Q: The target is a DUF2288 domain-containing protein from Denitrificimonas caeni: MSNEISDLYAQLLGQTARMSWAEIMPIFAKGMVLWVASDQDLVAVAEQIINDDKKTISALMQQKALHNLQDEQALDFQQRDPELWAVVVAPWLIVQERQNTTSH

The starting design is an antibody Fv: VH: QVQLQESGPGLVKPSETLSLTCAVSGYSISSDYIWGWIRQPPGKGLEWIGSIVLSGLTRYNPSLKSRVTISVDTSKNQFSLKLSSVTAADTAVYYCAGARVRRGSAINWGQGTLVTVSS VL: QSVLTQPPSVSAAPGQKVTISCSGSSSNIRKLSFSWYQQLPGTAPKLLIYDNNKRPSGIPDRFSGSKSGTSATLGITGLQTGDEADYYCGTTDGLIIWVFGGGTKLEIK

Backbone model:
């Protein structure tokens, strides 16, 4: 059997979309935005939260690769309006800045 | 099992605001669900109006988005639709609906309520 | 915006089999899961198939679903007169957007 992506991962991947900061800001104001570091797989993190994988989530938080979006980050996003990608895992909107440059 | 029931006026005058409420039972509206509205003009197909999740994220059908507001009232376990500036073209059966976020295409439907826009 | 296309109608005799197609127009459709709904006259749509091929409790196994690339198919075997209805495919595209096909009327002759 292939160890390819799970059904849940595939569903989450299809539900991942680009959002502008203007669209995200009202959700941030309610405290409902989680930020994921750019070196993480956004969809995998969403899957781990849904599956309640406490060990993996704790490790990500200890590494500061996953946490509530901070005020300083929100100000930065408002100024730069970067390419942000998001997925919903209620009650959270999980957001990651996409790096447009690929190392060659 | 999630149960959904629409309520609101069945007759709305042109240019006024259509206002509907969906009562959710069997599950908390704070669950990991997409809550939404879909309409069906008589004899026609299904048209998605918009969706909301607990975080406050909304999406609206682009053809309607300037006139649509969807909101959640967690204290009443209800969500609502407001559609402003209605015309006869807005006459339809209106369904509220819900789906688990991880099963977002597996929609649970309300019974539907006919709203007629007429003078 | 994704568009899902269905034939406007199909027909068959009692006891026979039909298939109903649902074709997507965008490459993102390849990643998406499809559902199917039955709408009997005068009633709300009812979920028949989710996650491309899964049946909720209470749906008989003569209803089946499949997906290939950007297309989904509903199969109904052992047709009964009570199967006469409109059938819709649907998916969730991007963030919390519901997309439906135009519907297929099944006539049992």
């Amino acid at each position: 059997m292939s160890n390819e992506i799970s059904d849940l991962y595939a569903q989450l991947l299809g539900q991942t979309a680009r959002m502008s900061w203007a669209e995200i800001m009202p959700i941030f104001a309610k405290g409902m935005v989680l930020w994921v570091a750019s070196d993480q797989d956004l969809v995998a993190v969403a899957e781990q939260i849904i599956n309640d994988d406490k060990k993996t989530i704790s490790a990500l938080m200890q590494q500061k690769a996953l946490h509530n979006l901070q005020d300083e980050q929100a100000l930065d996003f408002q100024q730069r309006d970067p390419e942000l990608w998001a997925v919903v895992v209620a009650p959270w909107l999980i957001v990651q800045e996409r790096q447009n440059t690929t190392s060659h | 099992q999630v149960q959904l029931q629409e309520s609101g006026p069945g007759l709305v005058k042109p240019s006024e605001t259509l206002s509907l409420t969906c009562a959710v039972s069997g599950y908390s509206i704070s669950s990991d669900y997409i809550w939404g509205w879909i309409r069906q003009p008589p004899g026609k197909g299904l048209e998605w109006i918009g969706s909301i999740v607990l975080s406050g994220l909304t999406r609206y059908n682009p053809s309607l988005k300037s006139r649509v507001t969807i909101s959640v009232d967690t204290s009443k376990n209800q969500f609502s639709l407001k559609l402003s500036s209605v015309t006869a073209a807005d006459t339809a059966v209106y369904y509220c609906a819900g789906a688990r976020v991880r099963r977002g295409s597996a929609i649970n439907w309300g019974q539907g309520t006919l709203v007629t826009v007429s003078s | 915006q994704s568009v899902l296309t269905q034939p406007p109608s199909v027909s068959a005799a009692p006891g026979q089999k039909v298939t109903i197609s649902c074709s997507g127009s965008s490459s993102n459709i390849r990643k998406l899961s499809f559902s199917w709904y039955q709408q009997l006259p005068g009633t709300a749509p009812k979920l028949l198939i989710y996650d491309n091929n899964k049946r909720p409790s209470g749906i008989p196994d003569r209803f089946s679903g499949s997906k290939s690339g950007t297309s989904a198919t509903l199969g109904i075997t052992g047709l009964q007169t009570g199967d006469e209805a409109d059938y819709y495919c649907g998916t969730t595209d991007g963030l919390i957007i519901w997309v439906f096909g135009g519907g297929t009327k099944l006539e049992i002759k």

With residues numbered sequentially along each chain, how does it sit?

A: Heavy-chain Val53 and Val101 rest on the target's strand residue Val88, and heavy-chain Leu57 covers target Met19 and Ile27. Light-chain Leu95 lies against target Ala17, Met19, Ala86 and Val87, while other light-chain residues follow the target helix from Asp7 to Gln15. All structures and binding effects here are computed judgments, not measurements.

Q: What comes of changing heavy-chain aspartate 32 to leucine?

A: Predicted affinity decreases sharply. The aspartate hydrogen-bonds to the backbone of target Ala90, which a leucine side chain cannot do. That may explain it, though the variant cannot be placed reliably. The starting design remains the incumbent.

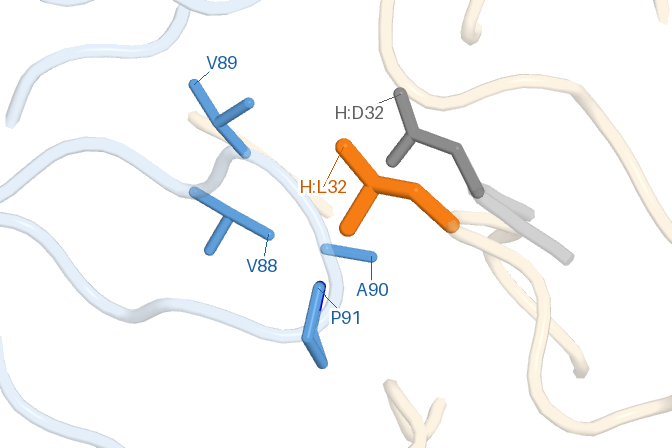
Heavy-chain aspartate 32 to leucine, overlaid on the earlier pose near target Ala90 and Pro91, with the old side chain gray, the new orange and target residues blue. Throughout, dashed lines are the polar contacts of just the one model drawn; only those that persist from model to model count as bonds in the text.

Q: And heavy-chain arginine 59 to lysine?

A: This is a poorer predicted binder and is dropped. Arginine forms a salt bridge with target Glu23. Lysine keeps the charge, so arginine's reach and forked tip may matter, but the new pose is uncertain.

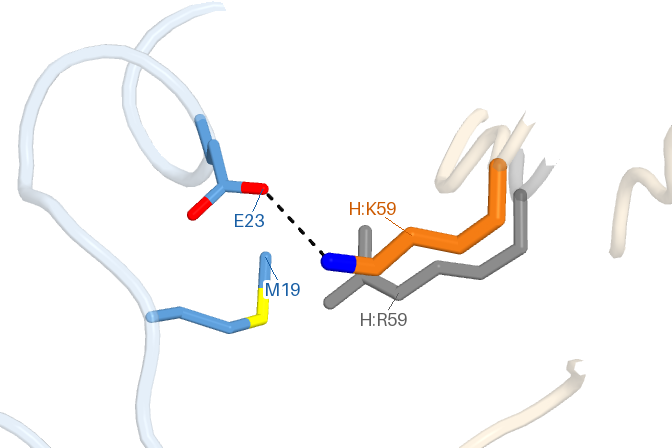
Heavy-chain arginine 59 to lysine, near target Met19 and Glu23.

Q: What about heavy-chain arginine 102 to glutamine with light-chain lysine 31 to glycine?

A: The pair is predicted to improve binding and enters the incumbent. Glutamine keeps arginine's contact with target Ile50 but loses Leu8. Glycine gives up lysine's contact with target Leu13 and only grazes Ala10 and Gln11. Removing charges beside hydrophobic residues may help, though neither replacement is isolated.

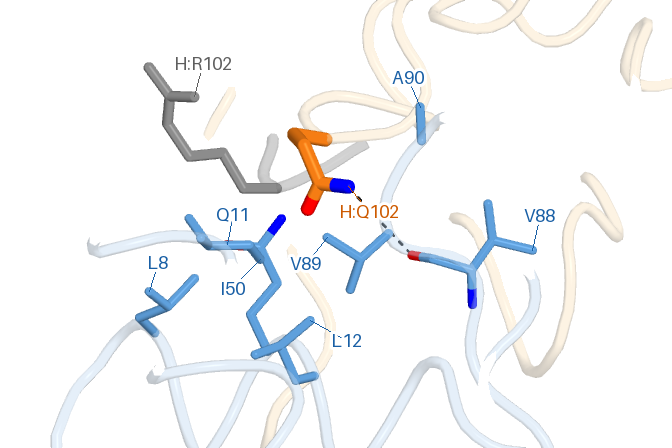
Heavy-chain arginine 102 to glutamine, near target Leu8, Gln11 and Ile50.

Q: Suppose light-chain glycine 31 then goes to asparagine?

A: Predicted affinity is essentially unchanged, so glycine stays. Asparagine regains the contact with target Leu13, which apparently adds little.

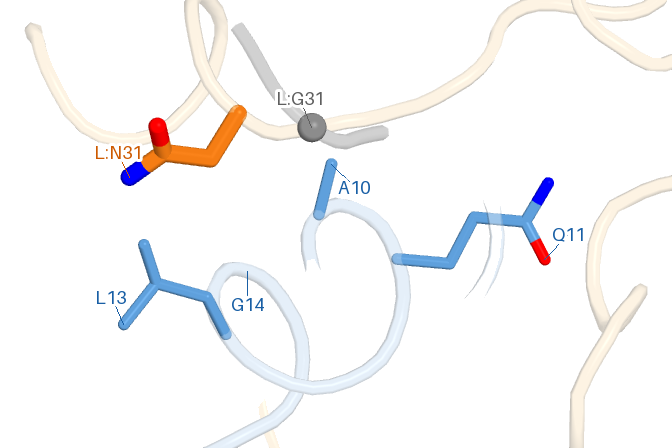
Light-chain glycine 31 to asparagine, near target Ala10, Gln11 and Leu13.

Q: How do light-chain threonine 92 to valine and isoleucine 97 to threonine fare?

A: They are computed to be favorable, and both carry forward. Valine sits against target Gln15, which Thr92 no longer touches consistently in the incumbent, and heavy-chain Ser55 gains a backbone hydrogen bond to target Lys30. Position 97 makes no lasting contact either way. Swapping a hydroxyl for a methyl at 92 may improve the fit, but the credit belongs to the pair.

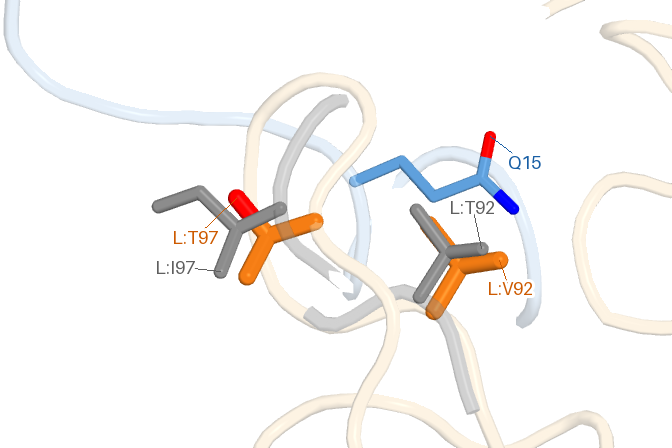
Light-chain threonine 92 to valine and isoleucine 97 to threonine, with target Gln15.

Q: What does heavy-chain glutamine 102 to leucine do?

A: Predicted affinity decreases, and glutamine stays. Both touch target Ile50, but glutamine's backbone hydrogen bond to target Gln11 disappears. This partly polar site seems to suit a neutral polar residue.

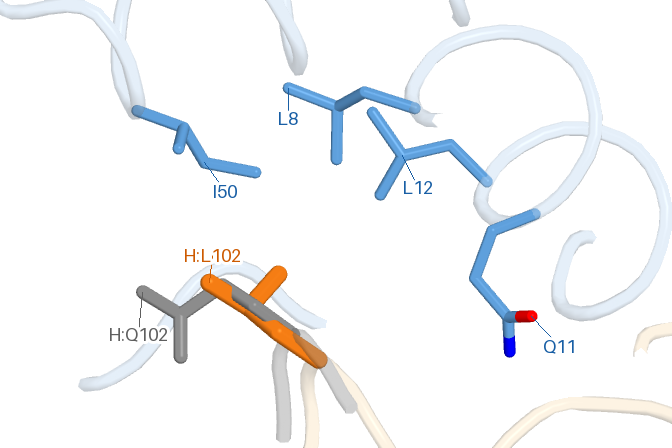
Heavy-chain glutamine 102 to leucine, near target Gln11 and Ile50.

Q: And heavy-chain arginine 59 to histidine with light-chain leucine 32 to phenylalanine?

A: By the model, this design is far less likely to bind, and it is set aside. In the incumbent, the arginine pairs with target Glu23 and the leucine touches target Ala10. The variant has no dependable pose. A shorter, mostly neutral histidine probably forfeits the salt bridge, though phenylalanine's bulk could also contribute.

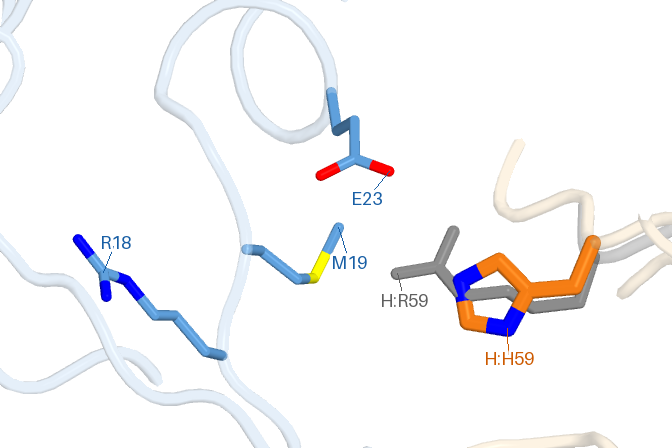
Heavy-chain arginine 59 to histidine, near target Arg18, Met19 and Glu23.

Q: What of heavy-chain leucine 57 to tyrosine with light-chain glycine 94 to glutamine?

A: They are predicted to impair binding severely, so the incumbent stands. The leucine covers target Met19 and Ile27, and the glycine hydrogen-bonds to target Gly14, backbone to backbone. Larger residues might crowd either site, but the new arrangement is too uncertain to tell.

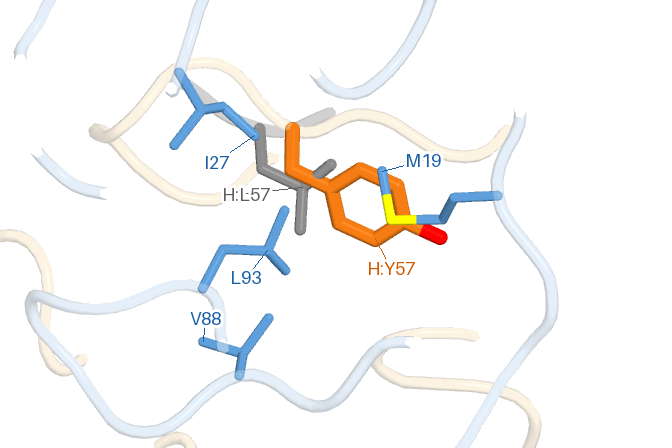
Heavy-chain leucine 57 to tyrosine, near target Met19 and Ile27.

Q: How about heavy-chain valine 101 to asparagine with light-chain valine 92 to glutamine?

A: Predicted affinity holds about level, and both valines stay. Asparagine trades packing against target Val88 for a hydrogen bond to its backbone and contact with Val89 and Ala90. Glutamine still meets target Gln15. Elsewhere, heavy-chain Ser55 exchanges target Lys30 for Met32 and Pro91, and heavy-chain Leu57 loses target Met19. Gains and losses may cancel.

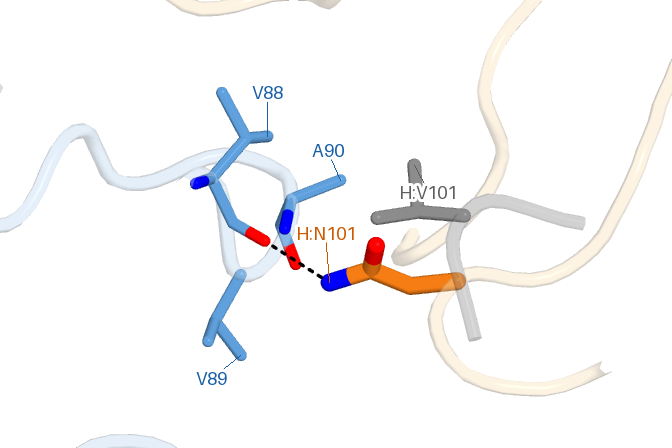
Heavy-chain valine 101 to asparagine, near target Val88, Val89 and Ala90.

Q: And heavy-chain glycine 56 to valine with isoleucine 107 to leucine?

A: This is a better predicted binder and becomes the incumbent. Where glycine only brushes target Lys30, valine rests against it and Ile27. Heavy-chain Leu54 also gains target Met32, Val88 and Ala90, although heavy-chain Ser55 loses its bond to Lys30. Position 107 has no stable target contact before or after. Broader hydrophobic packing plausibly explains the pair's gain.

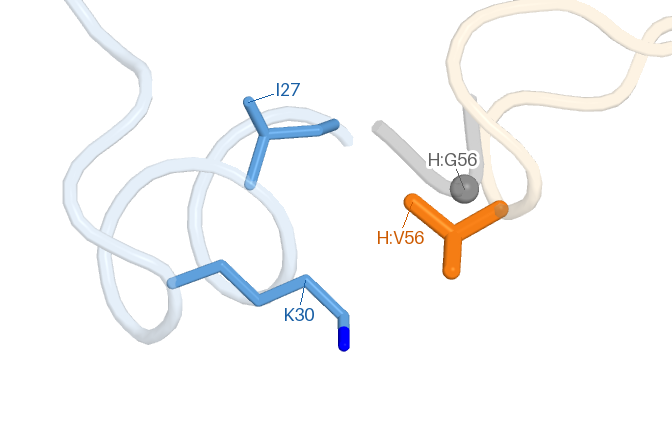
Heavy-chain glycine 56 to valine, near target Ile27 and Lys30.

Q: What happens with heavy-chain valine 53 to phenylalanine and light-chain leucine 95 to isoleucine?

A: The pair is computed to be strongly unfavorable, and neither is kept. Phenylalanine still touches target Val88, but neighboring heavy-chain Leu54 loses target Val88, Ala90 and Pro91. Isoleucine keeps target Ala17 and Met19, swaps Ala86 and Val87 for Val88, and loses a backbone hydrogen bond to Gln15. Both replacements are hydrophobic, so shape is the likely problem.

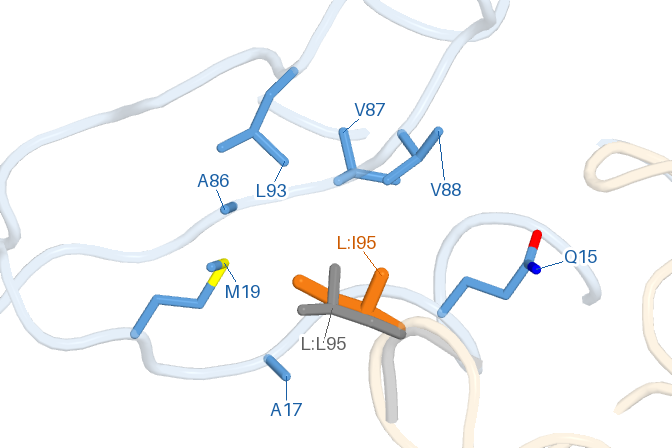
Light-chain leucine 95 to isoleucine, near target Met19, Ala86, Val87 and Val88.

Q: And heavy-chain leucine 54 to aspartate with light-chain leucine 95 to tyrosine?

A: Predicted affinity decreases steeply, and both leucines stay. Aspartate leaves target Met32, Val88, Ala90 and Pro91 for Ile27 and a salt bridge with Lys30. Tyrosine shifts contacts just as isoleucine does. The salt bridge apparently cannot repay the lost packing.

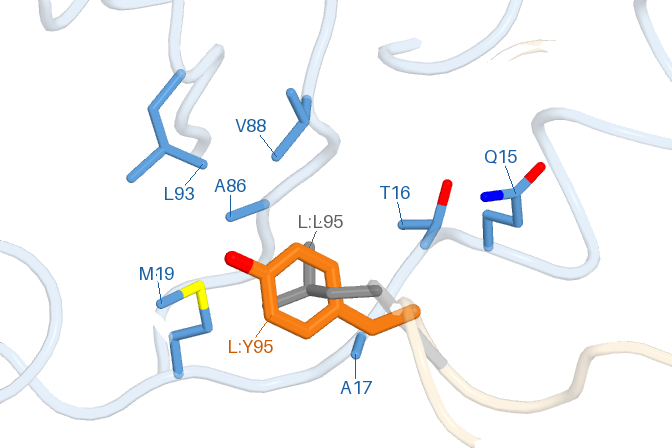
Light-chain leucine 95 to tyrosine, near target Ala17, Met19 and Val88.

Q: What about heavy-chain leucine 54 to proline with leucine 57 to phenylalanine?

A: That gives a much poorer predicted binder, which is discarded. Phenylalanine adds target Val88 to Met19 and Ile27, but proline holds none of Leu54's contacts, and heavy-chain Val56 loses target Lys30. Proline may distort the loop, though its share is unknown.

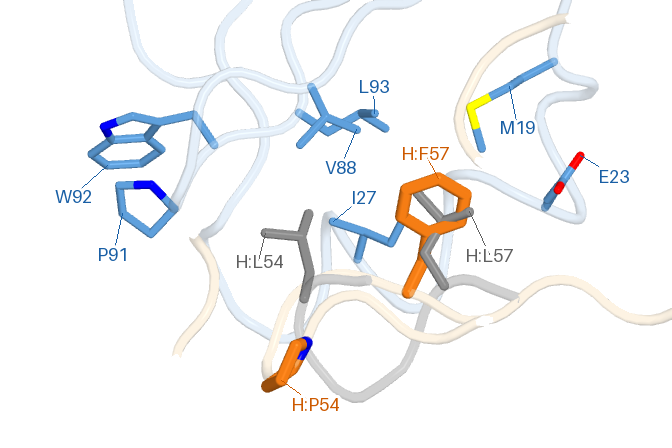
Heavy-chain leucine 54 to proline and leucine 57 to phenylalanine, near target Met19, Ile27, Val88 and Pro91.

Q: How do light-chain serine 33 to arginine and glycine 94 to serine compare?

A: Together they are predicted to impair binding, leaving the incumbent in place. Arginine keeps the contact with target Gln11, adds a backbone hydrogen bond to it and reaches Asp7. Ser94 retains the bond to target Gly14. These contacts do not explain the decline.

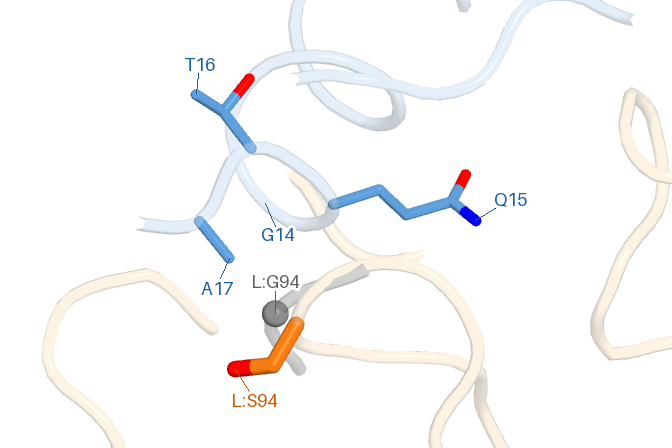
Light-chain glycine 94 to serine, near target Gly14 and Gln15.

Q: And light-chain glycine 94 to serine alone?

A: It too is computed to be unfavorable, so glycine stays. The bond to target Gly14 persists, and light-chain Leu95 even gains a backbone-to-backbone bond with target Gln15. The contacts show no cost; perhaps the loop needs a conformation that glycine adopts more easily.

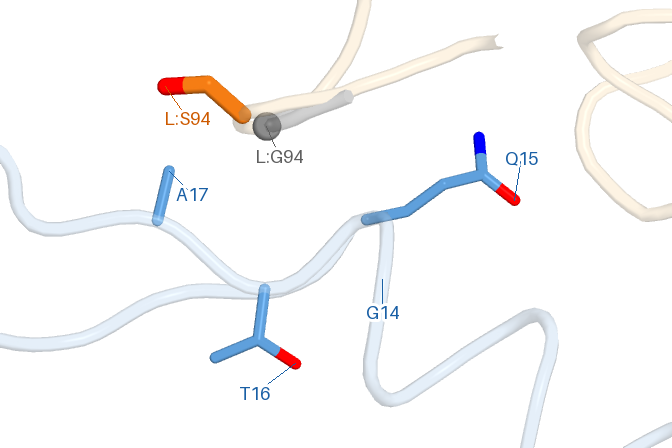
Light-chain glycine 94 to serine, beside target Gly14 through Ala17.

Q: What does heavy-chain alanine 106 to glycine do?

A: Predicted affinity increases, and glycine joins the incumbent. Neither residue holds a target contact, so the effect is presumably indirect, perhaps through a more flexible loop. Heavy-chain Gln102 gains packing with target Gln11 and Leu12, and heavy-chain Val56 with target Pro26, while light-chain Leu95 loses its bond to target Gln15.

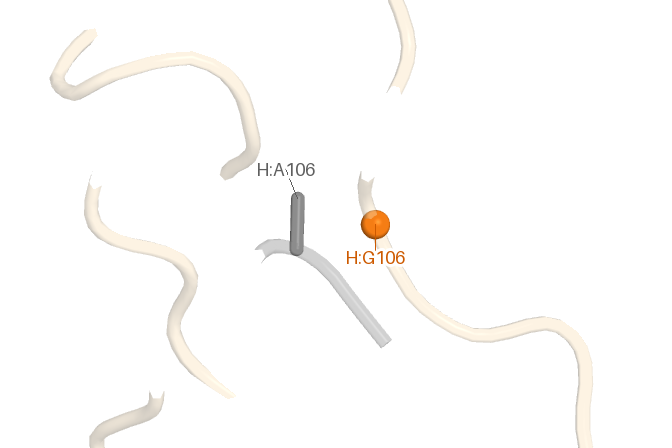
Heavy-chain alanine 106 to glycine, with no target residue close enough to draw.

Q: And light-chain serine 33 to threonine?

A: The model finds it about equally likely to bind, and serine stays. Both small hydroxyl residues lie against target Gln11. Heavy-chain Arg103 loses contact with target Ile50, with no evident net cost.

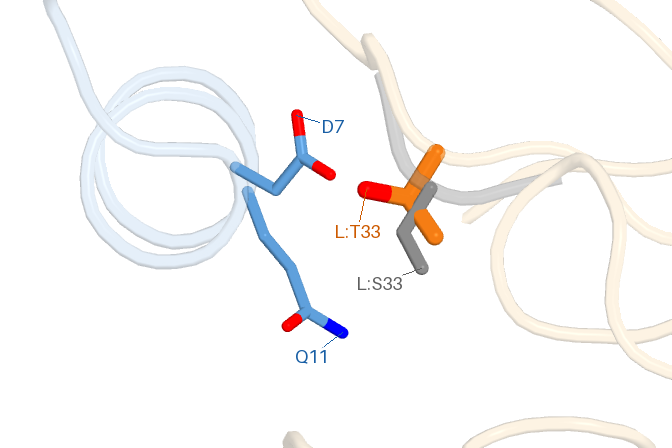
Light-chain serine 33 to threonine, near target Asp7 and Gln11.

Q: Which design is best overall?

A: The incumbent, a far better predicted binder than the start, with a confidently modelled interface: VH: QVQLQESGPGLVKPSETLSLTCAVSGYSISSDYIWGWIRQPPGKGLEWIGSIVLSVLTRYNPSLKSRVTISVDTSKNQFSLKLSSVTAADTAVYYCAGARVQRGSGLNWGQGTLVTVSS VL: QSVLTQPPSVSAAPGQKVTISCSGSSSNIRGLSFSWYQQLPGTAPKLLIYDNNKRPSGIPDRFSGSKSGTSATLGITGLQTGDEADYYCGTVDGLITWVFGGGTKLEIK

Its replacements are heavy-chain Val56, Gln102, Gly106 and Leu107, and light-chain Gly31, Val92 and Thr97.

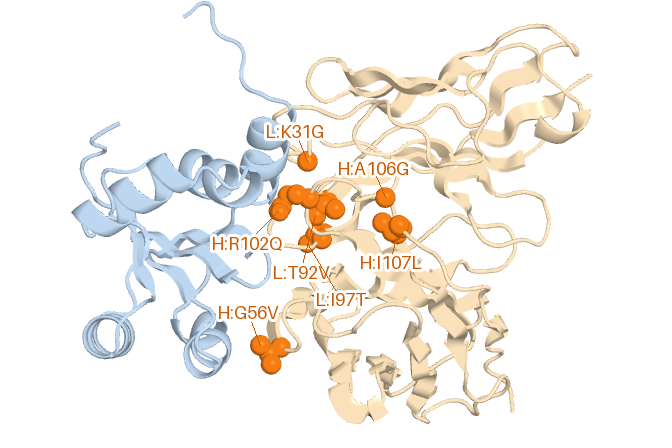
The final complex, with the target pale blue, the binder pale orange and side chains that differ from the start as orange spheres.

Q: What does this target want from a binder?

A: The predictions favor well-fitted aliphatic side chains on its hydrophobic surface. In the heavy chain, these are Val53 and Val101 on target Val88, Leu54 on target Met32, Ala90 and Pro91, Val56 on target Pro26 and Lys30, and Leu57 on target Met19 and Ile27. Light-chain Leu95 covers target Ala17, Met19, Ala86 and Val87.

For polar contacts, they favor heavy-chain Arg59 opposite target Glu23, and neutral heavy-chain Gln102, which hydrogen-bonds to target Gln15 and the Val88 backbone. Glycine is preferred at light-chain 94 and heavy-chain 106, while light-chain 31 and 33 tolerate small changes.

They argue against leucine at heavy-chain 32 or 102, shortening heavy-chain Arg59, and enlarging light-chain Gly94. Less certainly, since these come from paired replacements, they disfavor aromatics at heavy-chain 53 or 57 and giving up heavy-chain Leu54 or light-chain Leu95.